The target, an ABC transporter ATP-binding protein from Clostridia: MKLHDISVSFGDKTVLSAFSGDFSAGITCLRGPSGGGKTTLLRVLAGLQAPTRGRVEHPFLRPSFLFQEDRLFPWLTAEQNVAAVLPESDGSKAALWLAAVELSAEGAAYPAQLSGGMQRRVALARALCYPGDALLLDEPFKGLDPPLMRRLIPLILRQTVPVIVATHSEEEVALLGGRVIAL

The starting design, a 66-residue minibinder: MLSAEEIYEEMKNTGLIIINDEKVKENMKKIFEEELGEKGLEAIKKYLEEMEKYLPEEFRRERRRR

The two are predicted to dock like this:
């Protein structure tokens, strides 16, 4: 996945201007202020935002995208939310990912019964569970206390596909390693 | 009356679903049909309309016209 001179404008507002980058391998952290274009860049990488100008080379075929909002299906349990992204229902695989984010006891809970931090971890587990060719994370640890975030970082480090993480946390960038792009 | 397929497409169009994989789409539809029944699908549509406030502003305007 390579971007060549990508620009994105919404009417007269330009959010990305002639951006180039190589996202073919490893972990990339996107840094910068809110509204600086991190989410727009992730959406371009996910194929959810067509660029106004520029070219996308070798787009990801099946990116996994964790939105800044949790976007859980409120009528499904935590386990069902995670399993919904699998090509076949596999409650055991979904349960393993819930355990990996320290929610092994919460599989039967609906989103309304979960704290905001628990909902975020269900959304993260769902993104990790999907067998995609890239992992795109928009502030994945937002709302989580630092000790928990540190325990979850290894789940990202184990990924064998390209990972792009938008975060404004210097600690998260340091723990994730990889390349850093300021937006 | 909306089918699970129609609800899936509406969720995709609202940005609640980003999966572009036909096997995953079919599994999601199966889960939605099995869990929701006819009245549940109508409640989901109402919920999606109420959740619009959580979408990016530029995305909200386009979604309302489709």
């Amino acid at each position: 996945m390579k971007l060549h001179d990508i620009s994105v404008s919404f009417g007269d507002k330009t959010v990305l201007s002639a951006f180039s980058g190589d996202f073919s391998a490893g972990i990339t952290c996107l840094r910068g202020p809110s509204g600086g274009g991190k989410t727009t860049l992730l959406r371009v990488l996910a194929g959810l935002q067509a660029p106004t100008r520029g070219r996308v080379e070798h787009p990801f075929l099946r990116p996994s995208f964790l939105f800044q909002e949790d976007r859980l299906f409120p009528w499904l349990t935590a386990e069902q939310n995670v399993a919904a992204v699998l090509p076949e229902s596999d409650g055991s695989k979904a349960a393993l990912w819930l355990a990996a984010v320290e929610l092994s006891a919460e599989g039967a809970a609906y989103p309304a019964q979960l704290s905001g931090g628990m909902q975020r971890r269900v959304a993260l587990a769902r993104a990790l569970c999907y067998p995609g060719d890239a992992l795109l994370l928009d502030e994945p640890f937002k709302g989580l206390d630092p000790p928990l975030m540190r325990r979850l970082i290894p789940l990202i480090l184990r990924q064998t596909v390209p990972v792009i993480v938008a975060t404004h946390s210097e600690e998260e960038v340091a723990l994730l390693g990889g390349r850093v792009i300021a937006l | 009356m909306l089918s699970a397929e129609e609800i899936y497409e509406e969720m995709k169009n609202t940005g609640l679903i980003i999966i572009n994989d036909e096997k995953v789409k079919e599994n999601m539809k199966k889960i939605f049909e099995e869990e929701l029944g006819e009245k549940g699908l109508e409640a989901i549509k109402k919920y999606l309309e109420e959740m619009e406030k959580y979408l990016p502003e530029e995305f909200r305007r386009e979604r309302r016209r489709r």

The site was built mostly from target loops. It included an aromatic stretch around Phe73, Trp75 and Leu76, a helix end and loop running from Ala83 to Ser89, and a segment from Pro59 to Pro63, along with Arg71, Tyr110, Arg126 and Tyr130. Structures and outcomes alike were computed rather than measured, so every statement about binding is a prediction from scoring a modeled interface.

Each step was made on the best design so far, the parent. The first introduced p.Tyr54Asp in the binder's third helix. The starting design could not be placed reliably on the target, so Tyr54 had no assignable partners. The score was essentially unchanged, and the mutation was not kept. Trading the ring for a carboxylate left the placement uncertain.

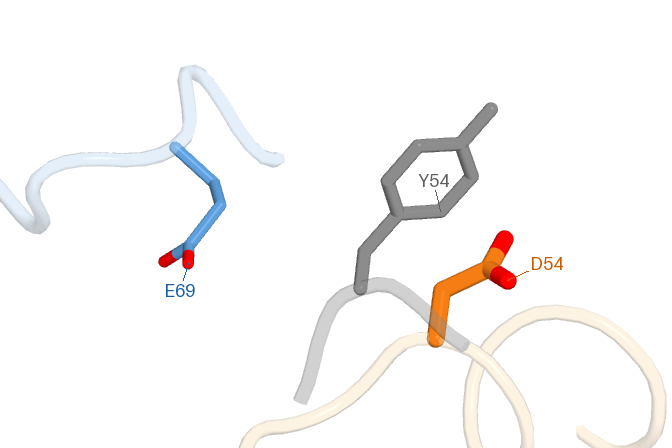
The p.Tyr54Asp mutation near target Glu69, with the old side chain in gray, the new one in orange and the target in blue. Only one of the repeated predictions is pictured each time, with dashes for its possible hydrogen bonds; the text counts only contacts that most of the models share.

Next came p.Lys12Glu/p.Asn27Glu/p.Glu35Lys, which altered charges in the first and second helices, again at residues with no known contacts. This variant was expected to be a weaker binder and was dropped. It had no dependable binding mode either, and the loss could not be assigned to any one mutation.

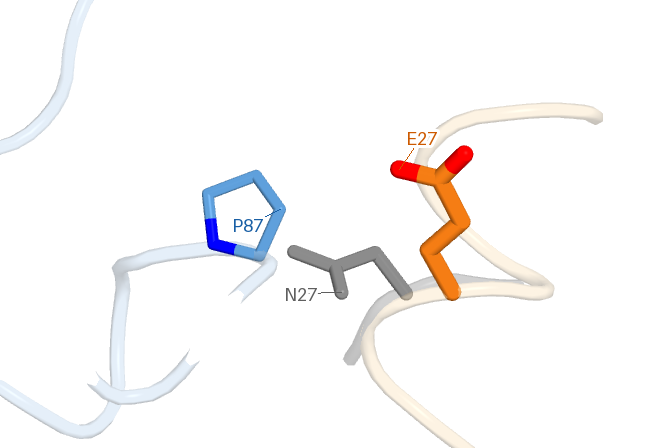
The p.Asn27Glu mutation beside target Pro87, with the old binder superposed on the new pose.

The same second-helix asparagine was then changed alone, by p.Asn27Phe, from a small polar amide to a large hydrophobic ring. The result was inferior by the score. With neither version convincingly docked, there were no contacts to explain why.

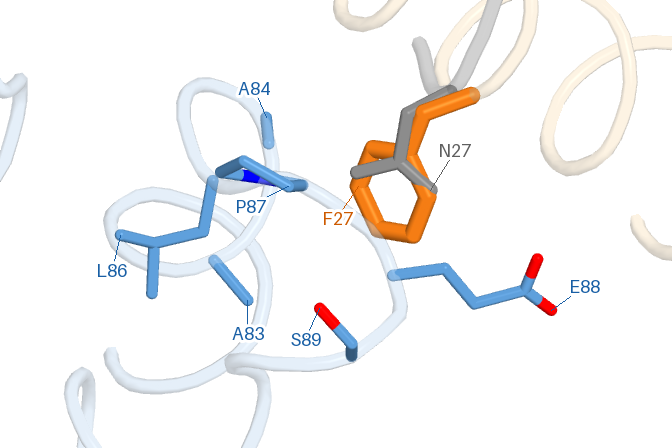
The p.Asn27Phe mutation with target Ala83, Ala84 and Leu86 through Ser89.

The following step, p.Asn20His/p.Glu35Lys/p.Glu58Ser, changed two loop residues and one in the second helix of the still unplaced starting design. The variant was expected to be a much stronger binder and became the parent. It now had a defined interface. His20 lay against target Arg62 and Pro63 and made a backbone hydrogen bond to target Tyr130. Lys35 rested on target Leu76 and Tyr110 and hydrogen-bonded to the latter, a setting that suits lysine's long aliphatic stem and polar tip. Ser58 only grazed target Pro59. The contacts suggested that His20 and Lys35 mattered most, but this step isolated neither, and Lys35 had already appeared in a losing combination.

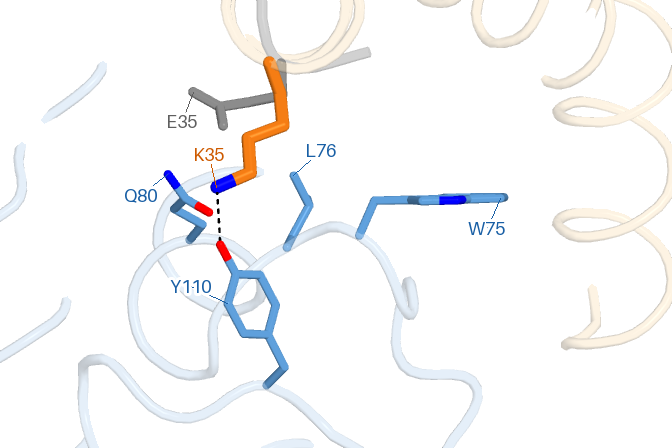
The p.Glu35Lys mutation among target Trp75, Leu76, Gln80 and Tyr110.

On this parent, p.Leu16Asn/p.Ile17Tyr/p.Asn27Asp was tried. In the binder's loop, Leu16 made a backbone hydrogen bond to target Arg71, and Ile17 touched target Arg71, Phe73 and Arg126. Asn27 lay along target Pro87 to Ser89 and hydrogen-bonded to the target backbone at Ala83, Leu86 and Ser89. Together the mutations were expected to hurt badly. The defined binding mode disappeared. Aspartate cannot donate hydrogen bonds to backbone carbonyls as asparagine can, and tyrosine may have been too bulky for the isoleucine's place, though these effects could not be separated.

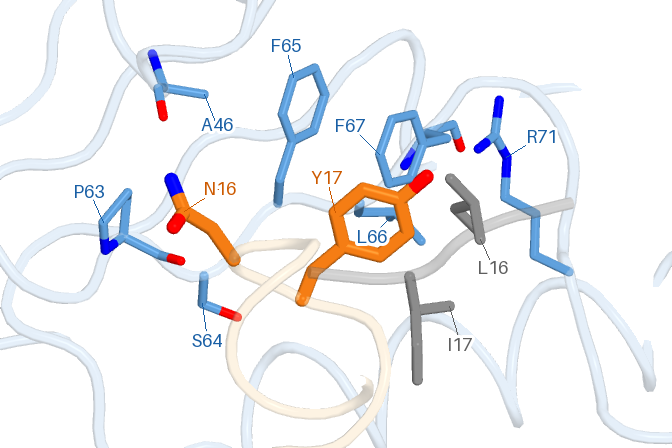
The p.Leu16Asn/p.Ile17Tyr mutations near target Phe65, Phe67 and Arg71, with the variant superposed on the parent's pose.

The mutation p.Asn13Lys replaced a first-helix residue that had no persistent contact with the target. It was expected to help, and it was carried forward into the new parent. Lys13 found no regular partner either, and the neighboring binder Thr14 lost its contact with target Leu72. The contacts did not explain the gain, although lysine's greater helix propensity may have steadied the helix.

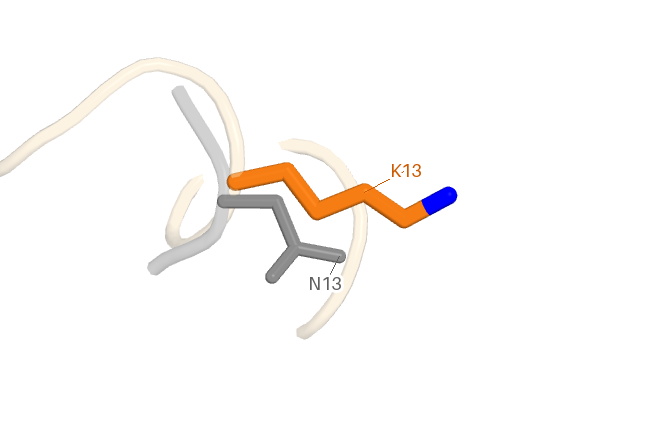
The p.Asn13Lys mutation, with no target residue close enough to draw.

In the same helix, p.Met11Leu changed a side chain that lay against both target Phe73 and Trp75. By the score, this variant was far inferior. Leu11 kept only Phe73, the binder shifted, and its Leu2, Ile7 and Glu10 all came away from Trp75. New contacts from the binder's loop to target Arg71 and Phe65 did not compensate. Methionine's long, flexible chain probably fitted between the two rings in a way that branched leucine could not.

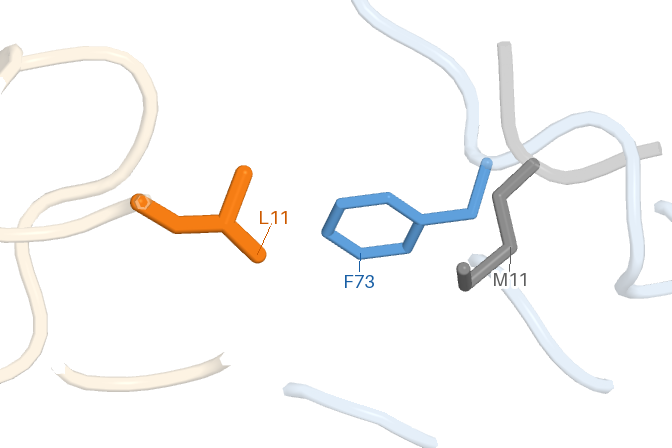
The p.Met11Leu mutation beside target Phe73, with the old binder superposed on the new pose.

That substitution recurred in p.Met11Leu/p.Met51Gln/p.Glu57Pro. While Met11 bridged the two target aromatics, the binder's Met51 in the third helix and Glu57 in the following loop had no lasting partners. A much weaker binder was expected, and the model no longer settled on a placement. Leu11 was the likely culprit given its effect alone, but the other two mutations may have added to the damage.

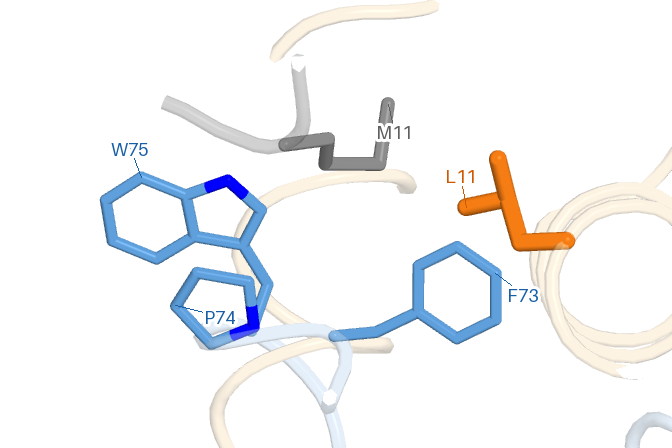
The p.Met11Leu mutation with target Phe73, Pro74 and Trp75, the variant overlaid on the parent's pose.

With p.Lys39Glu, the charge was reversed at a third-helix position that did not engage the target. The score stayed about level, and the parent was retained. Glu39 also remained free of the target, and although binder Phe32 picked up a contact with target Trp75, the sign of this charge seemed to matter little.

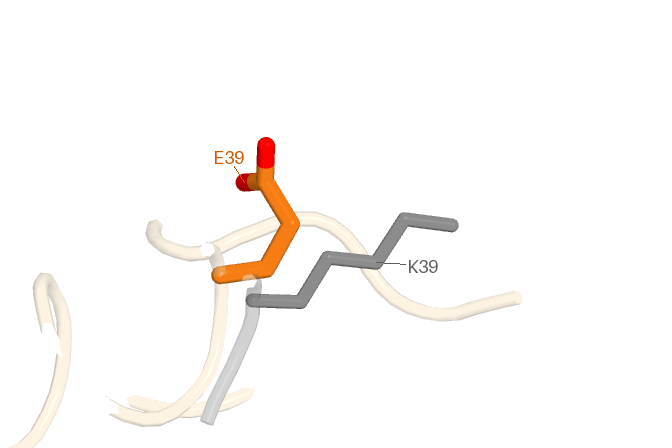
The p.Lys39Glu mutation, with no target residue within drawing distance.

The step p.Met11Val/p.Ile19Phe/p.Leu36Asp involved Met11 on target Phe73 and Trp75, the loop residue Ile19 on target Val85 and Tyr130, and the second-helix Leu36 on target Trp75. The combination was expected to hurt greatly. Val11 still reached both rings and Asp36 hydrogen-bonded to Trp75, but Phe19 had no stable contact. The binder moved, its Leu16 losing the bond to target Arg71 and its Ile17 trading target Phe73 and Arg126 for Leu48 and Phe65. An oversized ring at position 19 or a charge at 36 could have been responsible, and valine could not be cleared.

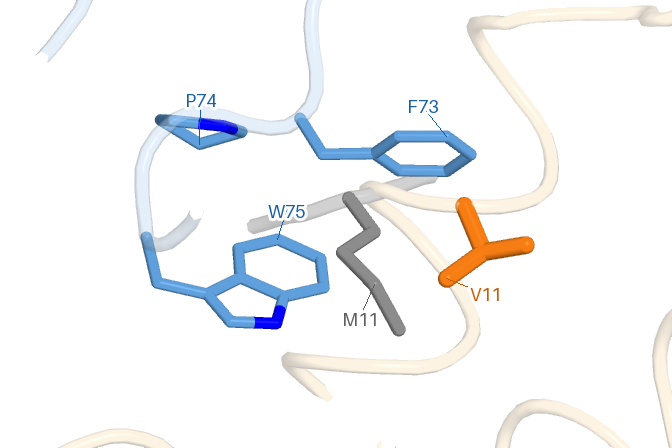
The p.Met11Val mutation against target Phe73, Pro74 and Trp75.

Then p.Tyr47Phe removed the hydroxyl from a third-helix residue that leaned on target Phe73. This design was expected to be a far weaker binder. Phe47 only brushed that ring, while binder Thr14 and Phe32 gained contacts with target Phe73 and Trp75, respectively. The hydroxyl may have supplied reach or helped position the side chain, but it had shown no hydrogen bond to the target, and the size of the loss was not fully explained.

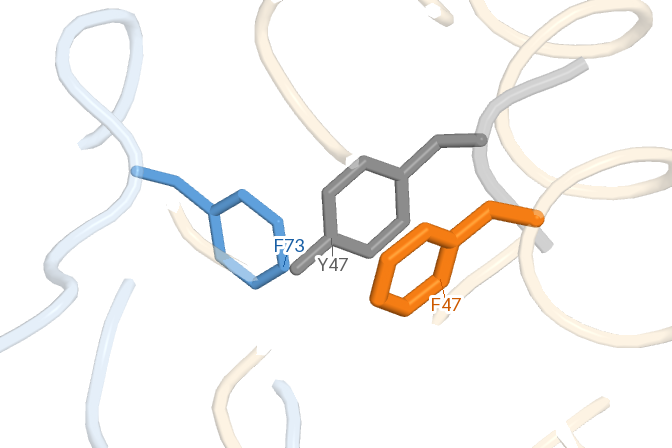
The p.Tyr47Phe mutation next to target Phe73.

In the second helix, p.Val24Glu replaced a side chain nestled among target Val85, Leu86, Pro87 and Tyr130. The variant was greatly inferior by the score and could not be docked with confidence. Burying a carboxylate in that largely nonpolar hollow probably cost too much in desolvation.

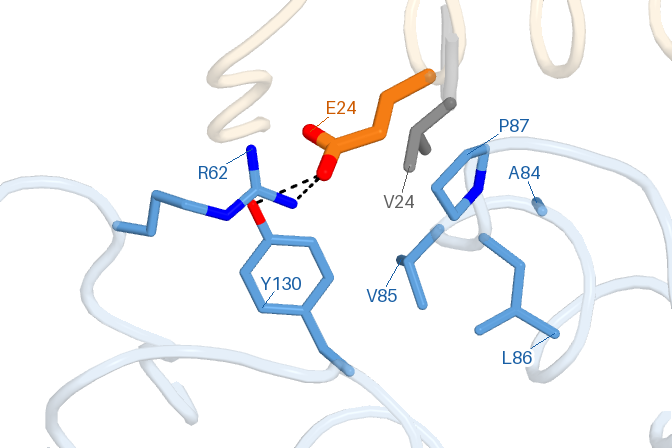
The p.Val24Glu mutation among target Val85, Leu86, Pro87 and Tyr130.

Farther along that helix, p.Leu36Asn put an amide in place of the leucine resting on target Trp75. The mutation was expected to hurt severely, and no reliable binding mode remained. The indole seemed to need a hydrophobic neighbor here, which also fitted the earlier loss with the Asp36 combination.

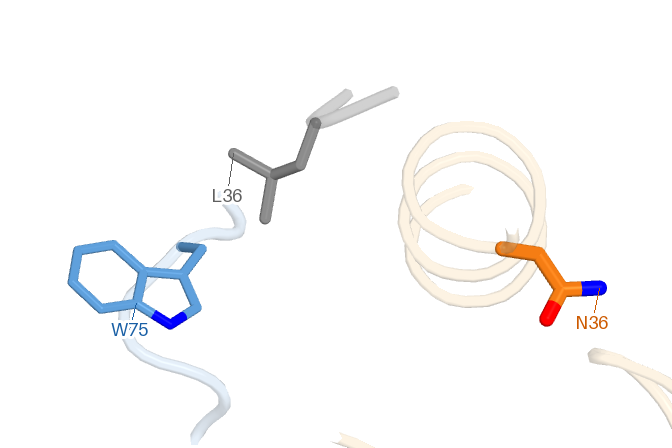
The p.Leu36Asn mutation beside target Trp75, with the variant superposed on the parent's pose.

The mutation p.Phe59Trp enlarged a binder loop residue that touched target Pro59. Predicted binding was about the same, so the parent stood. Trp59 made only glancing contact with target Phe60, suggesting a peripheral position where extra ring surface added little.

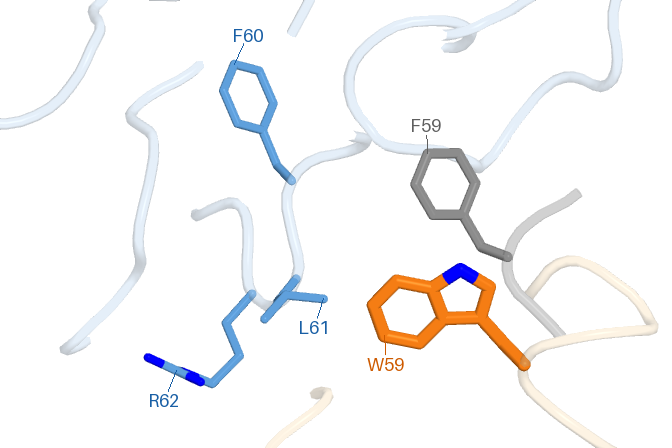
The p.Phe59Trp mutation near target Phe60, Leu61 and Arg62, with the old binder overlaid on the new pose.

With p.His20Asp, the change fell on the loop histidine that lay against target Arg62 and Pro63 and made a backbone hydrogen bond to target Tyr130. A much weaker binder was expected, and its placement became uncertain. The nearby arginine evidently did not make an acid welcome. Since the unplaced starting design had asparagine here, the imidazole ring may have provided packing that both shorter side chains lacked.

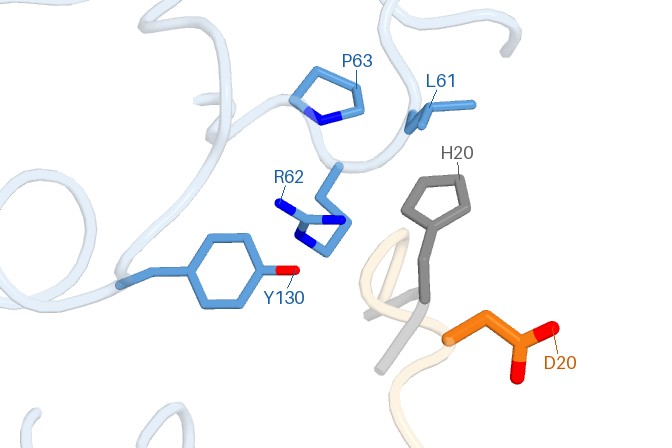
The p.His20Asp mutation with target Leu61, Arg62, Pro63 and Tyr130.

The best design overall was p.Asn13Lys/p.Asn20His/p.Glu35Lys/p.Glu58Ser, which had a confidently modeled interface and was expected to be a much stronger binder than the start.

Its sequence: MLSAEEIYEEMKKTGLIIIHDEKVKENMKKIFEEKLGEKGLEAIKKYLEEMEKYLPESFRRERRRR

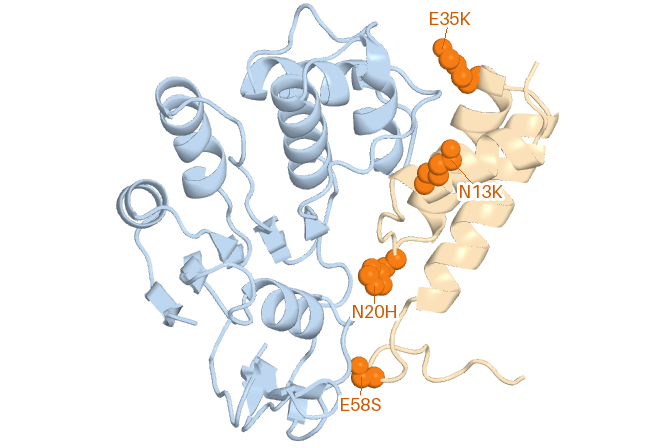
The final complex, with the target in pale blue, the binder in pale orange and the side chains that differ from the start as orange spheres.

The predictions favored a binder that surrounded target Phe73 and Trp75 with well-fitted hydrophobic side chains: methionine at 11, leucine at 36 and tyrosine at 47, with Leu2, Ile7, Met28 and Phe32 alongside. Around target Val85, Pro87 and Tyr130, they favored a small nonpolar residue at binder position 24, with Ile19 and the His20 ring nearby. Binder Asn27 hydrogen-bonded to the target backbone and Lys35 to target Tyr110, although neither was tested alone in the docked complex. Lysine at 13 was preferred without any steady target contact, while positions 39 and 59 tolerated the changes tried. The things to avoid, by these predictions, were acids at binder positions 20 and 24, a polar residue at 36, and even the conservative-looking leucine at 11 or phenylalanine at 47.